The binder covered a mostly helical surface of an ArsR family transcriptional regulator from Cryobacterium, where leucine and methionine side chains lay among acidic residues and arginines.

Target sequence: MARDDNLMMKHAPDRVALFQELFSAPSRVLVLRALLRKPLSYAELFDVIGDTMSRPAVHAALIDLRGMGYIEDDAPDGVVRRPQGTKFTARRDLVTRDFGQVLEFVLG

Starting antibody Fv: VH: QVQLVQSGAEVKKPGASVKVSCKAFGYTFTDYQIHWVRQAPGQGLEWVGWILPKDGSARYAQKFQGRVTMTRDTSISTAYMELSRLRSDDTAVYYCARASQRSPTSLTSWGQGTMVTVSS VL: DIQMTQSPSSVSASVGDRVTIACQASQYIGIRLNWYQQRPGKAPQLLIYAASNLQSGVPSRFSGSGSGTDFTLTINSLQPEDFATYYCQQWSISSSTFGGGTKLEIK

Backbone model:
């Protein structure tokens, strides 16, 4: 059931709708793209994309992507605040899975 | 079995703050968003915001921005919502609800609600 | 902010009737719409997610349809336990809005 449940999640209408909404904000796309290229700290991320987005916009996008499960960090479990220099990483496997679900939905 | 248990009713004066708790049972607390939804007497549902307990990331409805703070204590699997500068129209039942794994917006498990009364 | 308009605000019906409740979004939301049932004195319960998908444990007499801006909840062969208030909910990653509710009363 676990593997079959994951395959059903690939086609789940909730996930397709979420991904459509995710792409509607350029800030989320740019942050995700930067982190798919390599792990970055908040400061490094802002250095890469700060000319195109404000710090509040970068921060908001990061919160959204983490809340959706696409981004994780290397901070110790259970910390209240992340240490300075904590790296964020995009889950390429989950992004690929969910893009695949959207593509499969479109192709029928 | 997923269960959310909220703190008891509160009576507050205008200008005060209230902090409502929501203790989670039966699942991995850090993995799912907790949403807060309120309902004024005789009225409909109103979304307040969400928090992801893993890291404390939160989003608030624009109406509450600046007056609401959502926090959590992962050691006791408890989420909190604090609303400041209370006014009479903040009188409502406040619910916490857990999001689904499939969708962070499908609220599959709800607390029993906490009545907050704001009166002079 | 996206406004959600439910209609009617109340409906009176008999056991066995077919009831239709409408929800309209102020802008395109695709299928990002859920339906909830709230019995008096109780917390809401999820009925329908992503416009048309039945939540586990919900009777098959409930169905949802629509996409974009116009959505419908249908209850076939109304039962005594279905007399409650129904809410639609639109969602996005950063926010959510409920409709004003539709109270379903026994005739």
């Amino acid at each position: 059931m676990a593997r079959d449940d994951n395959l059903m999640m690939k086609h789940a209408p909730d996930r397709v709708a979420l991904f459509q909404e995710l792409f509607s904000a350029p800030s989320r796309v740019l942050v995700l793209r930067a982190l798919l290229r390599k792990p970055l700290s908040y400061a490094e991320l802002f250095d890469v994309i700060g000319d195109t987005m404000s710090r509040p916009a970068v921060h908001a996008a990061l919160i959204d992507l983490r809340g959706m499960g696409y981004i994780e960090d290397d901070a110790p479990d259970g910390v209240v605040r992340r240490p300075q220099g904590t790296k964020f990483t995009a889950r390429r496997d989950l992004v690929t899975r969910d893009f695949g679900q959207v593509l499969e939905f479109v192709l029928g | 079995q997923v269960q959310l248990v909220q703190s008891g009713a509160e009576v507050k004066k205008p200008g005060a703050s209230v902090k409502v708790s929501c203790k989670a049972f039966g699942y991995t607390f850090t993995d799912y968003q907790i949403h807060w939804v309120r309902q004024a007497p005789g009225q409909g549902l109103e979304w307040v915001g969400w928090i992801l307990p893993k890291d404390g990331s939160a989003r608030y409805a624009q109406k509450f921005q600046g007056r609401v703070t959502m926090t959590r204590d992962t050691s006791i699997s408890t989420a909190y919502m604090e609303l400041s500068r209370l006014r009479s129209d903040d009188t409502a039942v406040y619910y916490c609800a857990r999001a689904s794994q499939r969708s962070p917006t499908s609220l599959t498990s709800w607390g029993q609600g906490t009545m907050v009364t704001v009166s002079s | 902010d996206i406004q959600m308009t439910q209609s009617p605000s109340s409906v009176s019906a008999s056991v066995g009737d077919r009831v239709t409740i409408a929800c309209q979004a102020s802008q395109y939301i695709g299928i990002r719409l859920n339906w909830y049932q709230q019995r008096p004195g109780k917390a809401p319960q999820l009925l329908i997610y992503a416009a048309s998908n039945l939540q586990s444990g919900v009777p098959s007499r409930f169905s949802g349809s629509g996409s974009g801006t116009d959505f419908t909840l249908t209850i076939n062969s109304l039962q005594p336990e279905d007399f409650a208030t129904y809410y639609c909910q639109q969602w996005s990653i950063s926010s959510s809005t409920f409709g004003g509710g539709t109270k379903l009363e026994i005739k």

All structures and binding outcomes here were computed, not measured. Numbering is sequential along each chain; binder residues are marked VH or VL, and unmarked residues belong to the target. Each step made swaps in the incumbent, the best design so far, and was compared with it.

## Step 1: Histidine and arginine

The predicted effect of VH R59H/VL I93R on binding was unfavorable. VH R59 had formed a salt bridge with D64, while VL I93 had nestled against L18, L22 and M68, beside R28. The variant could not be placed reliably, but a shorter, mostly neutral histidine and a charge in a greasy patch were both plausible liabilities.

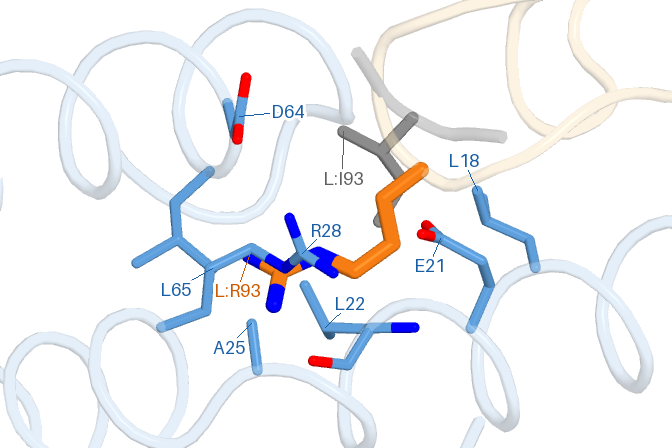
VL I93R overlaid on the earlier pose, with the old side chain gray, the new one orange and target residues, including L18, L22 and R28, blue. Dashes in these pictures mark polar contacts in a single prediction; the text follows the consensus of the predictions, so the two can differ.

## Step 2: Three loops

In short, VH R102E/VL N53W/VL I93M was predicted to worsen binding. VH R102 had rested on M9, and VL N53 had only grazed P13. Methionine kept VL position 93 hydrophobic, but without a dependable structure its effect could not be separated from the charge reversal or the bulky tryptophan.

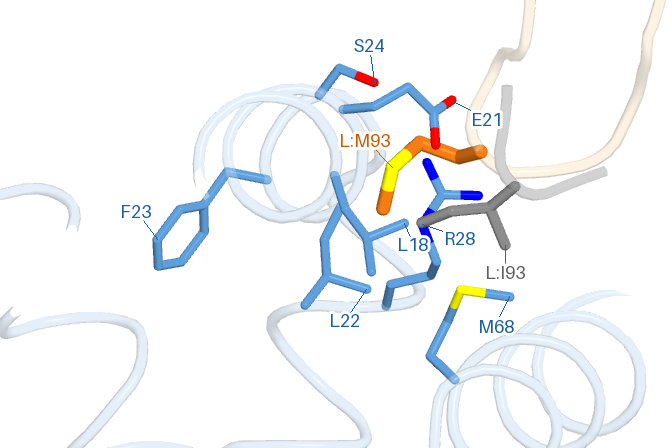
VL I93M overlaid on the earlier pose, near L18, L22 and M68.

## Step 3: CDR-H2 and the VL framework

Our model estimated that VH D55K/VH S57R/VL Y49H diminished binding. VH D55 had paired with R66 and R82, VH S57 had brushed R66, and VL Y49 had lain against D14. The new arrangement was uncertain, though two added positive charges would probably repel those target arginines.

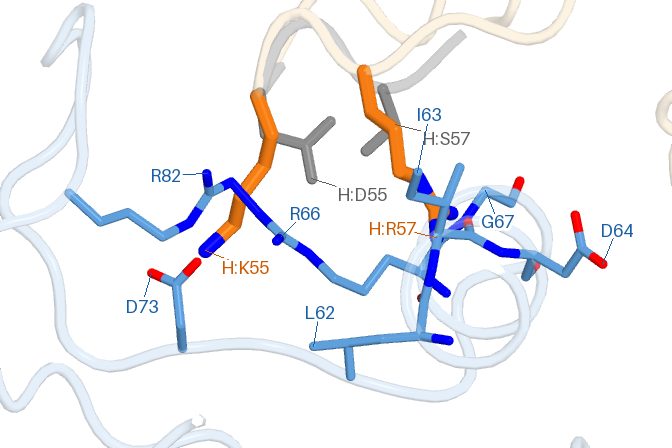
VH D55K/S57R overlaid on the earlier pose, near I63, R66 and R82.

## Step 4: Serine in CDR-L3

For VL I93S, predicted binding moved downward. This lone swap isolated the contribution of the isoleucine. No trustworthy pose emerged, but a small, polar serine presumably could not fill its place against L18, L22 and M68. The starting design remained the incumbent.

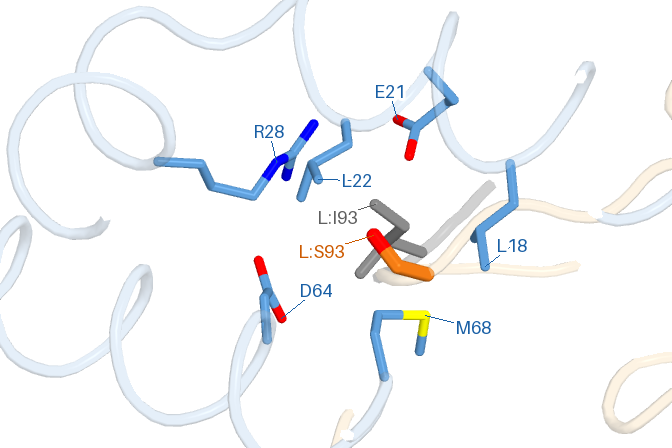
VL I93S overlaid on the earlier pose, near L18, E21 and M68.

## Step 5: Two arginines and a histidine

With VH S106R/VL Y49R/VL Q55H, predicted affinity rose sharply, and all three swaps were carried forward. VH S106 had scarcely reached D14; VH R106 formed a salt bridge with it and a hydrogen bond to H11. VL R49 kept the tyrosine's packing on D14, adding a salt bridge to it and a hydrogen bond to the K10 backbone. VL position 55 made no lasting contact either way.

Charge pairing with D14 was a likely contributor, although no single swap could be credited. The binder also shifted: VH P104 left L18 and M68, while VH R102 met M68 and Y70 and approached the like-charged R15.

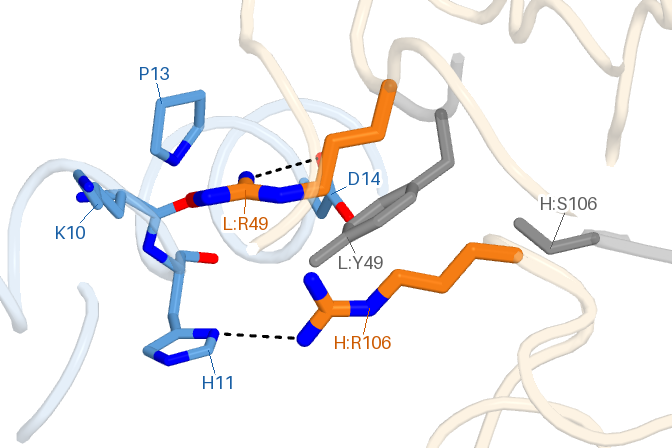
VL Y49R/VH S106R with K10, H11, P13 and D14.

## Step 6: Phenylalanine in CDR-H1

Under VH Q33F, the modelled interaction was favored, and the variant became the incumbent. The glutamine's hydrogen bond to the G67 backbone gave way to ring packing on that residue. Glycine leaves its backbone exposed, which may have suited a flat aromatic group.

Elsewhere, VH L52 gained contact with R66, and VH K54 with D77 and G78. VH R59 lost its hydrogen bond to the A60 backbone, and VH R102 left M68 and Y70.

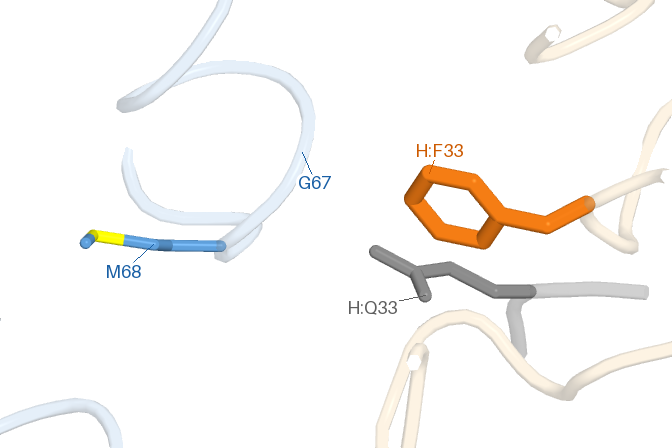
VH Q33F with G67 and M68.

## Step 7: Two VL positions

The computed effect of VL I31K/R49Y on binding was favorable, and both swaps were kept. By now VL R49 had lost its salt bridge and merely skimmed K10 and P13; the restored tyrosine lightly touched these and D14. VL I31 had grazed P13 and A17, whereas the lysine found no stable partner. VL I93 regained packing on L18, but the contacts at the swapped positions did not explain the gain.

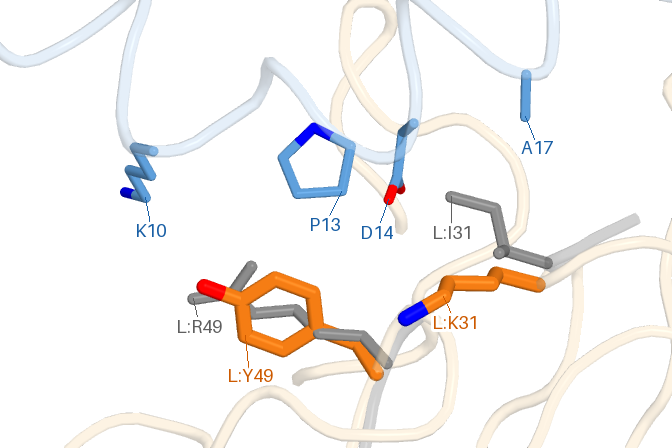
VL R49Y/I31K with K10, P13, D14 and A17.

## Step 8: Both CDR3 loops

Put briefly, VH R106Y/VL S92N made predicted binding much worse. VH R106 had held D14 and the K10 backbone, whereas VL S92 had hardly met E21. The variant's pose was unresolved, but tyrosine cannot supply the positive charge for that salt bridge, making it the likelier cause.

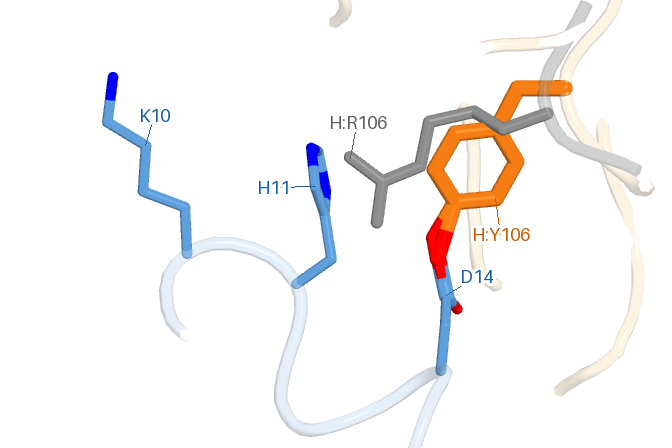
VH R106Y with K10, H11 and D14.

## Step 9: Tyrosine, glycine and valine

Our model estimated that VH K54Y/VH Q101G/VL I93V greatly diminished binding. VH K54 had contacted D77 and G78, and VH Q101 had linked R15, R66 and G69. With no reliable new structure, a more flexible CDR-H3, poorer packing by the smaller valine and loss of the lysine all remained possible causes.

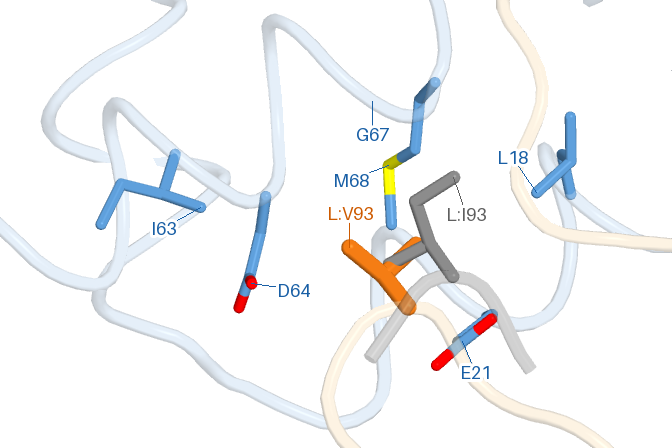
VL I93V with L18, E21, D64 and M68.

## Step 10: Asparagine, leucine and serine

For VH R59N/VH P104L/VL N53S, the predicted direction of binding was steeply downward. VH R59 had paired with D64, VH P104 had rested on L18, and VL N53 had been peripheral. The new contacts could not be established, but losing both a charge and the proline's rigidity may have been costly.

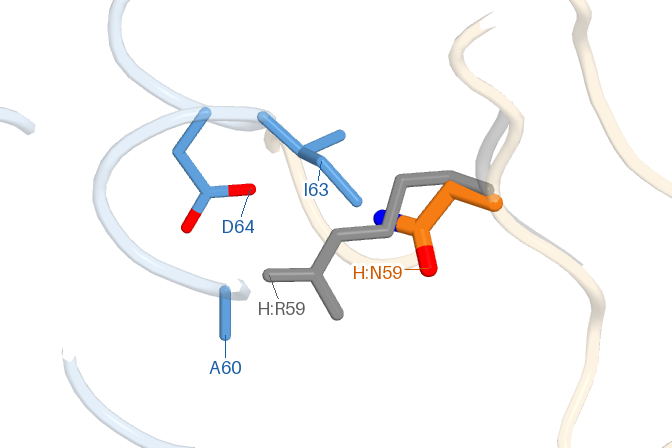
VH R59N overlaid on the earlier pose, near A60, I63 and D64.

## Step 11: Across the VH loops

With VH F33N/S57R/R102V, expected affinity fell sharply, and no convincing pose was found. The swaps removed the ring on G67 and the long side chain lying along H11 and R15. They also put a positive charge at a position near R66 and R82, as in step 3. Any of these could have contributed.

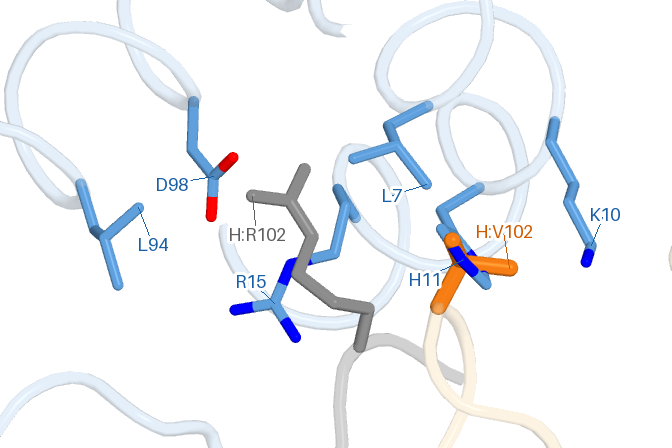
VH R102V overlaid on the earlier pose, near H11, R15 and D98.

## Step 12: Threonine, glycine and phenylalanine

Under VH S57T/VH S103G/VL I93F, the modelled interaction was strongly disfavored. VH S57 had made only glancing contacts, but VH S103 had hydrogen-bonded to H11 and D14. Although the resulting geometry was unclear, glycine may have forfeited those bonds, and phenylalanine may have crowded the isoleucine's site.

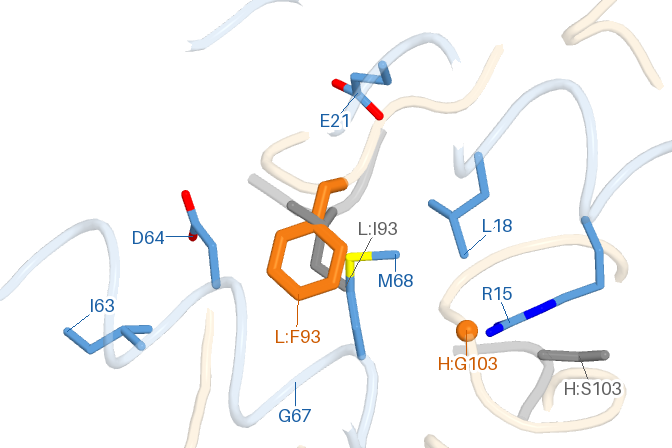
VL I93F/VH S103G with R15, L18, E21 and M68.

## Step 13: Two basic VH residues

The predicted effect of VH K54Q/R106Y on binding was highly unfavorable. Positive side chains beside D77 and D14 became neutral, and the binder could not be positioned with confidence. The echo of step 8 cast suspicion on VH R106Y, though it was never tried alone.

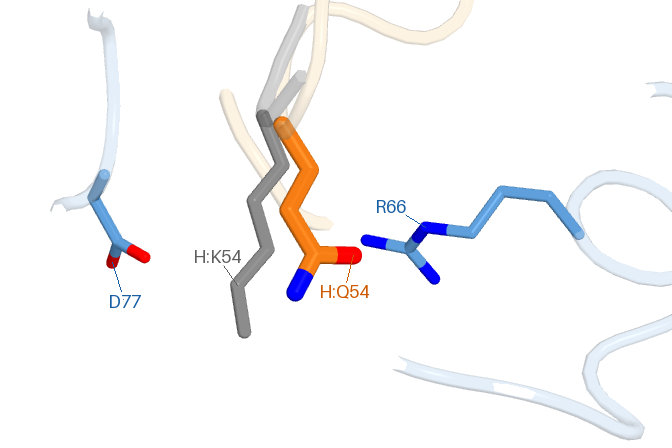
VH K54Q overlaid on the earlier pose, near R66 and D77.

## Step 14: CDR-H2 and CDR-L3

In brief, VH K54N/VH R59Y/VL S92I was predicted to give far weaker binding. The binder adopted a different pose, in which VH N54 had no persistent contact. VH Y59 lay against P56 and A60, whereas the arginine had engaged I63 and D64, and VL I92 pressed on E21. The new packing apparently could not replace the lost salt bridge and loop contacts.

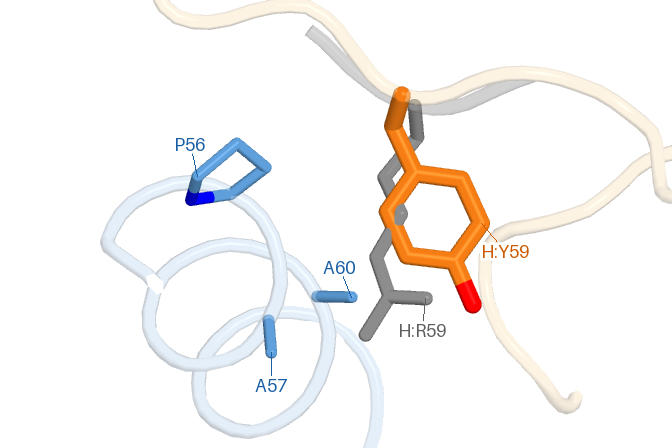
VH R59Y with P56, A57 and A60, the old binder overlaid on the new pose.

## Step 15: Within CDR-H3

Our model estimated that VH Q101G/T108Q greatly weakened binding. The glycine retained none of the glutamine's contacts with R15, R66 and G69, and packing was also lost between VH W50 and G67 and between VH D55 and R82. VH position 108 had no steady contact before or after, so the glycine was the more probable cause.

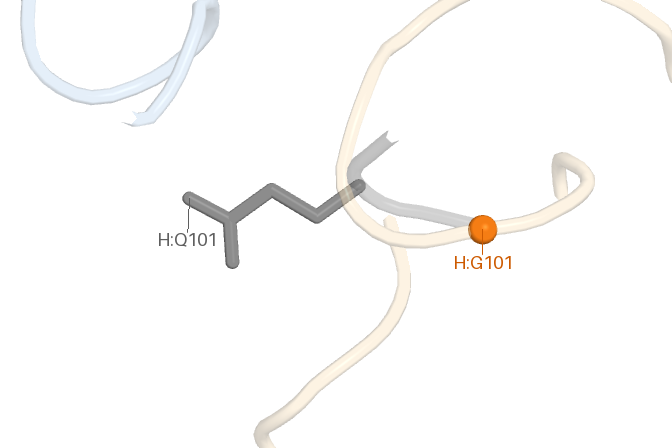
VH Q101G, the old binder overlaid on the new pose, with no target residue near enough to draw.

## Step 16: Two charges in CDR-H2

For VH D55H/R59I, computed binding moved far downward. The original side chains had formed salt bridges with R66, R82 and D64. No dependable pose was obtained, but neither histidine nor isoleucine would be expected to preserve that charge pairing.

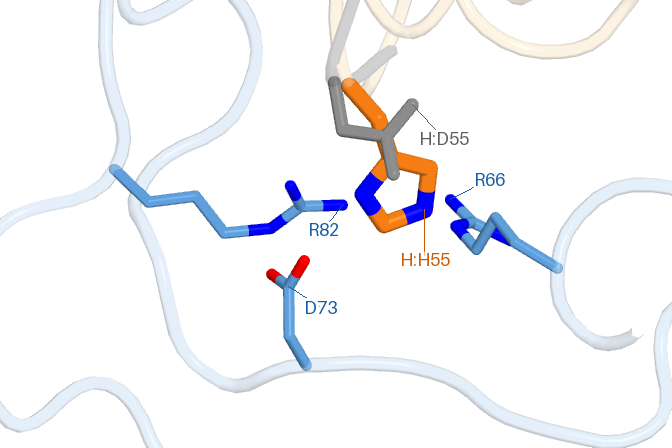
VH D55H overlaid on the earlier pose, near R66, D73 and R82.

## What the predictions favored

The best design was the incumbent from step 7, carrying VH Q33F/S106R and VL I31K/Q55H. It was predicted to bind far better than the start, with a confidently modelled interface.

Final sequence: VH: QVQLVQSGAEVKKPGASVKVSCKAFGYTFTDYFIHWVRQAPGQGLEWVGWILPKDGSARYAQKFQGRVTMTRDTSISTAYMELSRLRSDDTAVYYCARASQRSPTRLTSWGQGTMVTVSS VL: DIQMTQSPSSVSASVGDRVTIACQASQYIGKRLNWYQQRPGKAPQLLIYAASNLHSGVPSRFSGSGSGTDFTLTINSLQPEDFATYYCQQWSISSSTFGGGTKLEIK

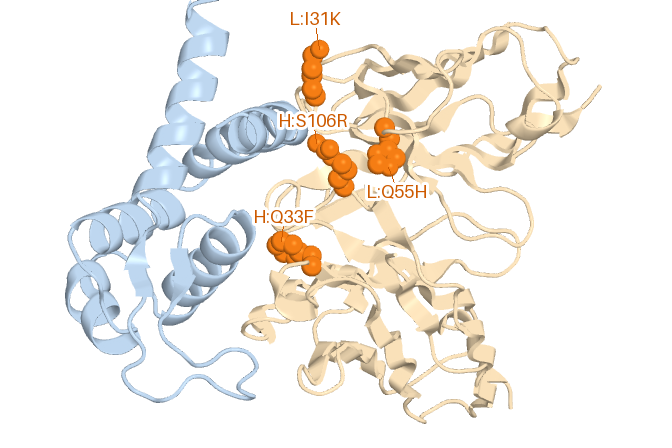
The final complex, with the target pale blue, the binder pale orange and side chains that differ from the start as orange spheres.

The predictions favored matched charges around closely fitted packing. Arginine at VH 106 faced D14, arginine at VH 59 faced D64, and aspartate at VH 55 faced R66 and R82. Single swaps gave the clearest support for two hydrophobic residues: isoleucine at VL 93, against L18 and M68, and phenylalanine at VH 33, over G67. Combined swaps argued less directly for keeping VH K54 beside D77 and G78, and VH Q101, VH R102 and VH S103 as hydrogen-bonding partners for H11, D14 and R15.

On these predictions, the changes to avoid were neutralizing or reversing the paired charges, adding positive charge near R66 and R82, introducing glycine at the contacting positions of CDR-H3, and replacing VL I93.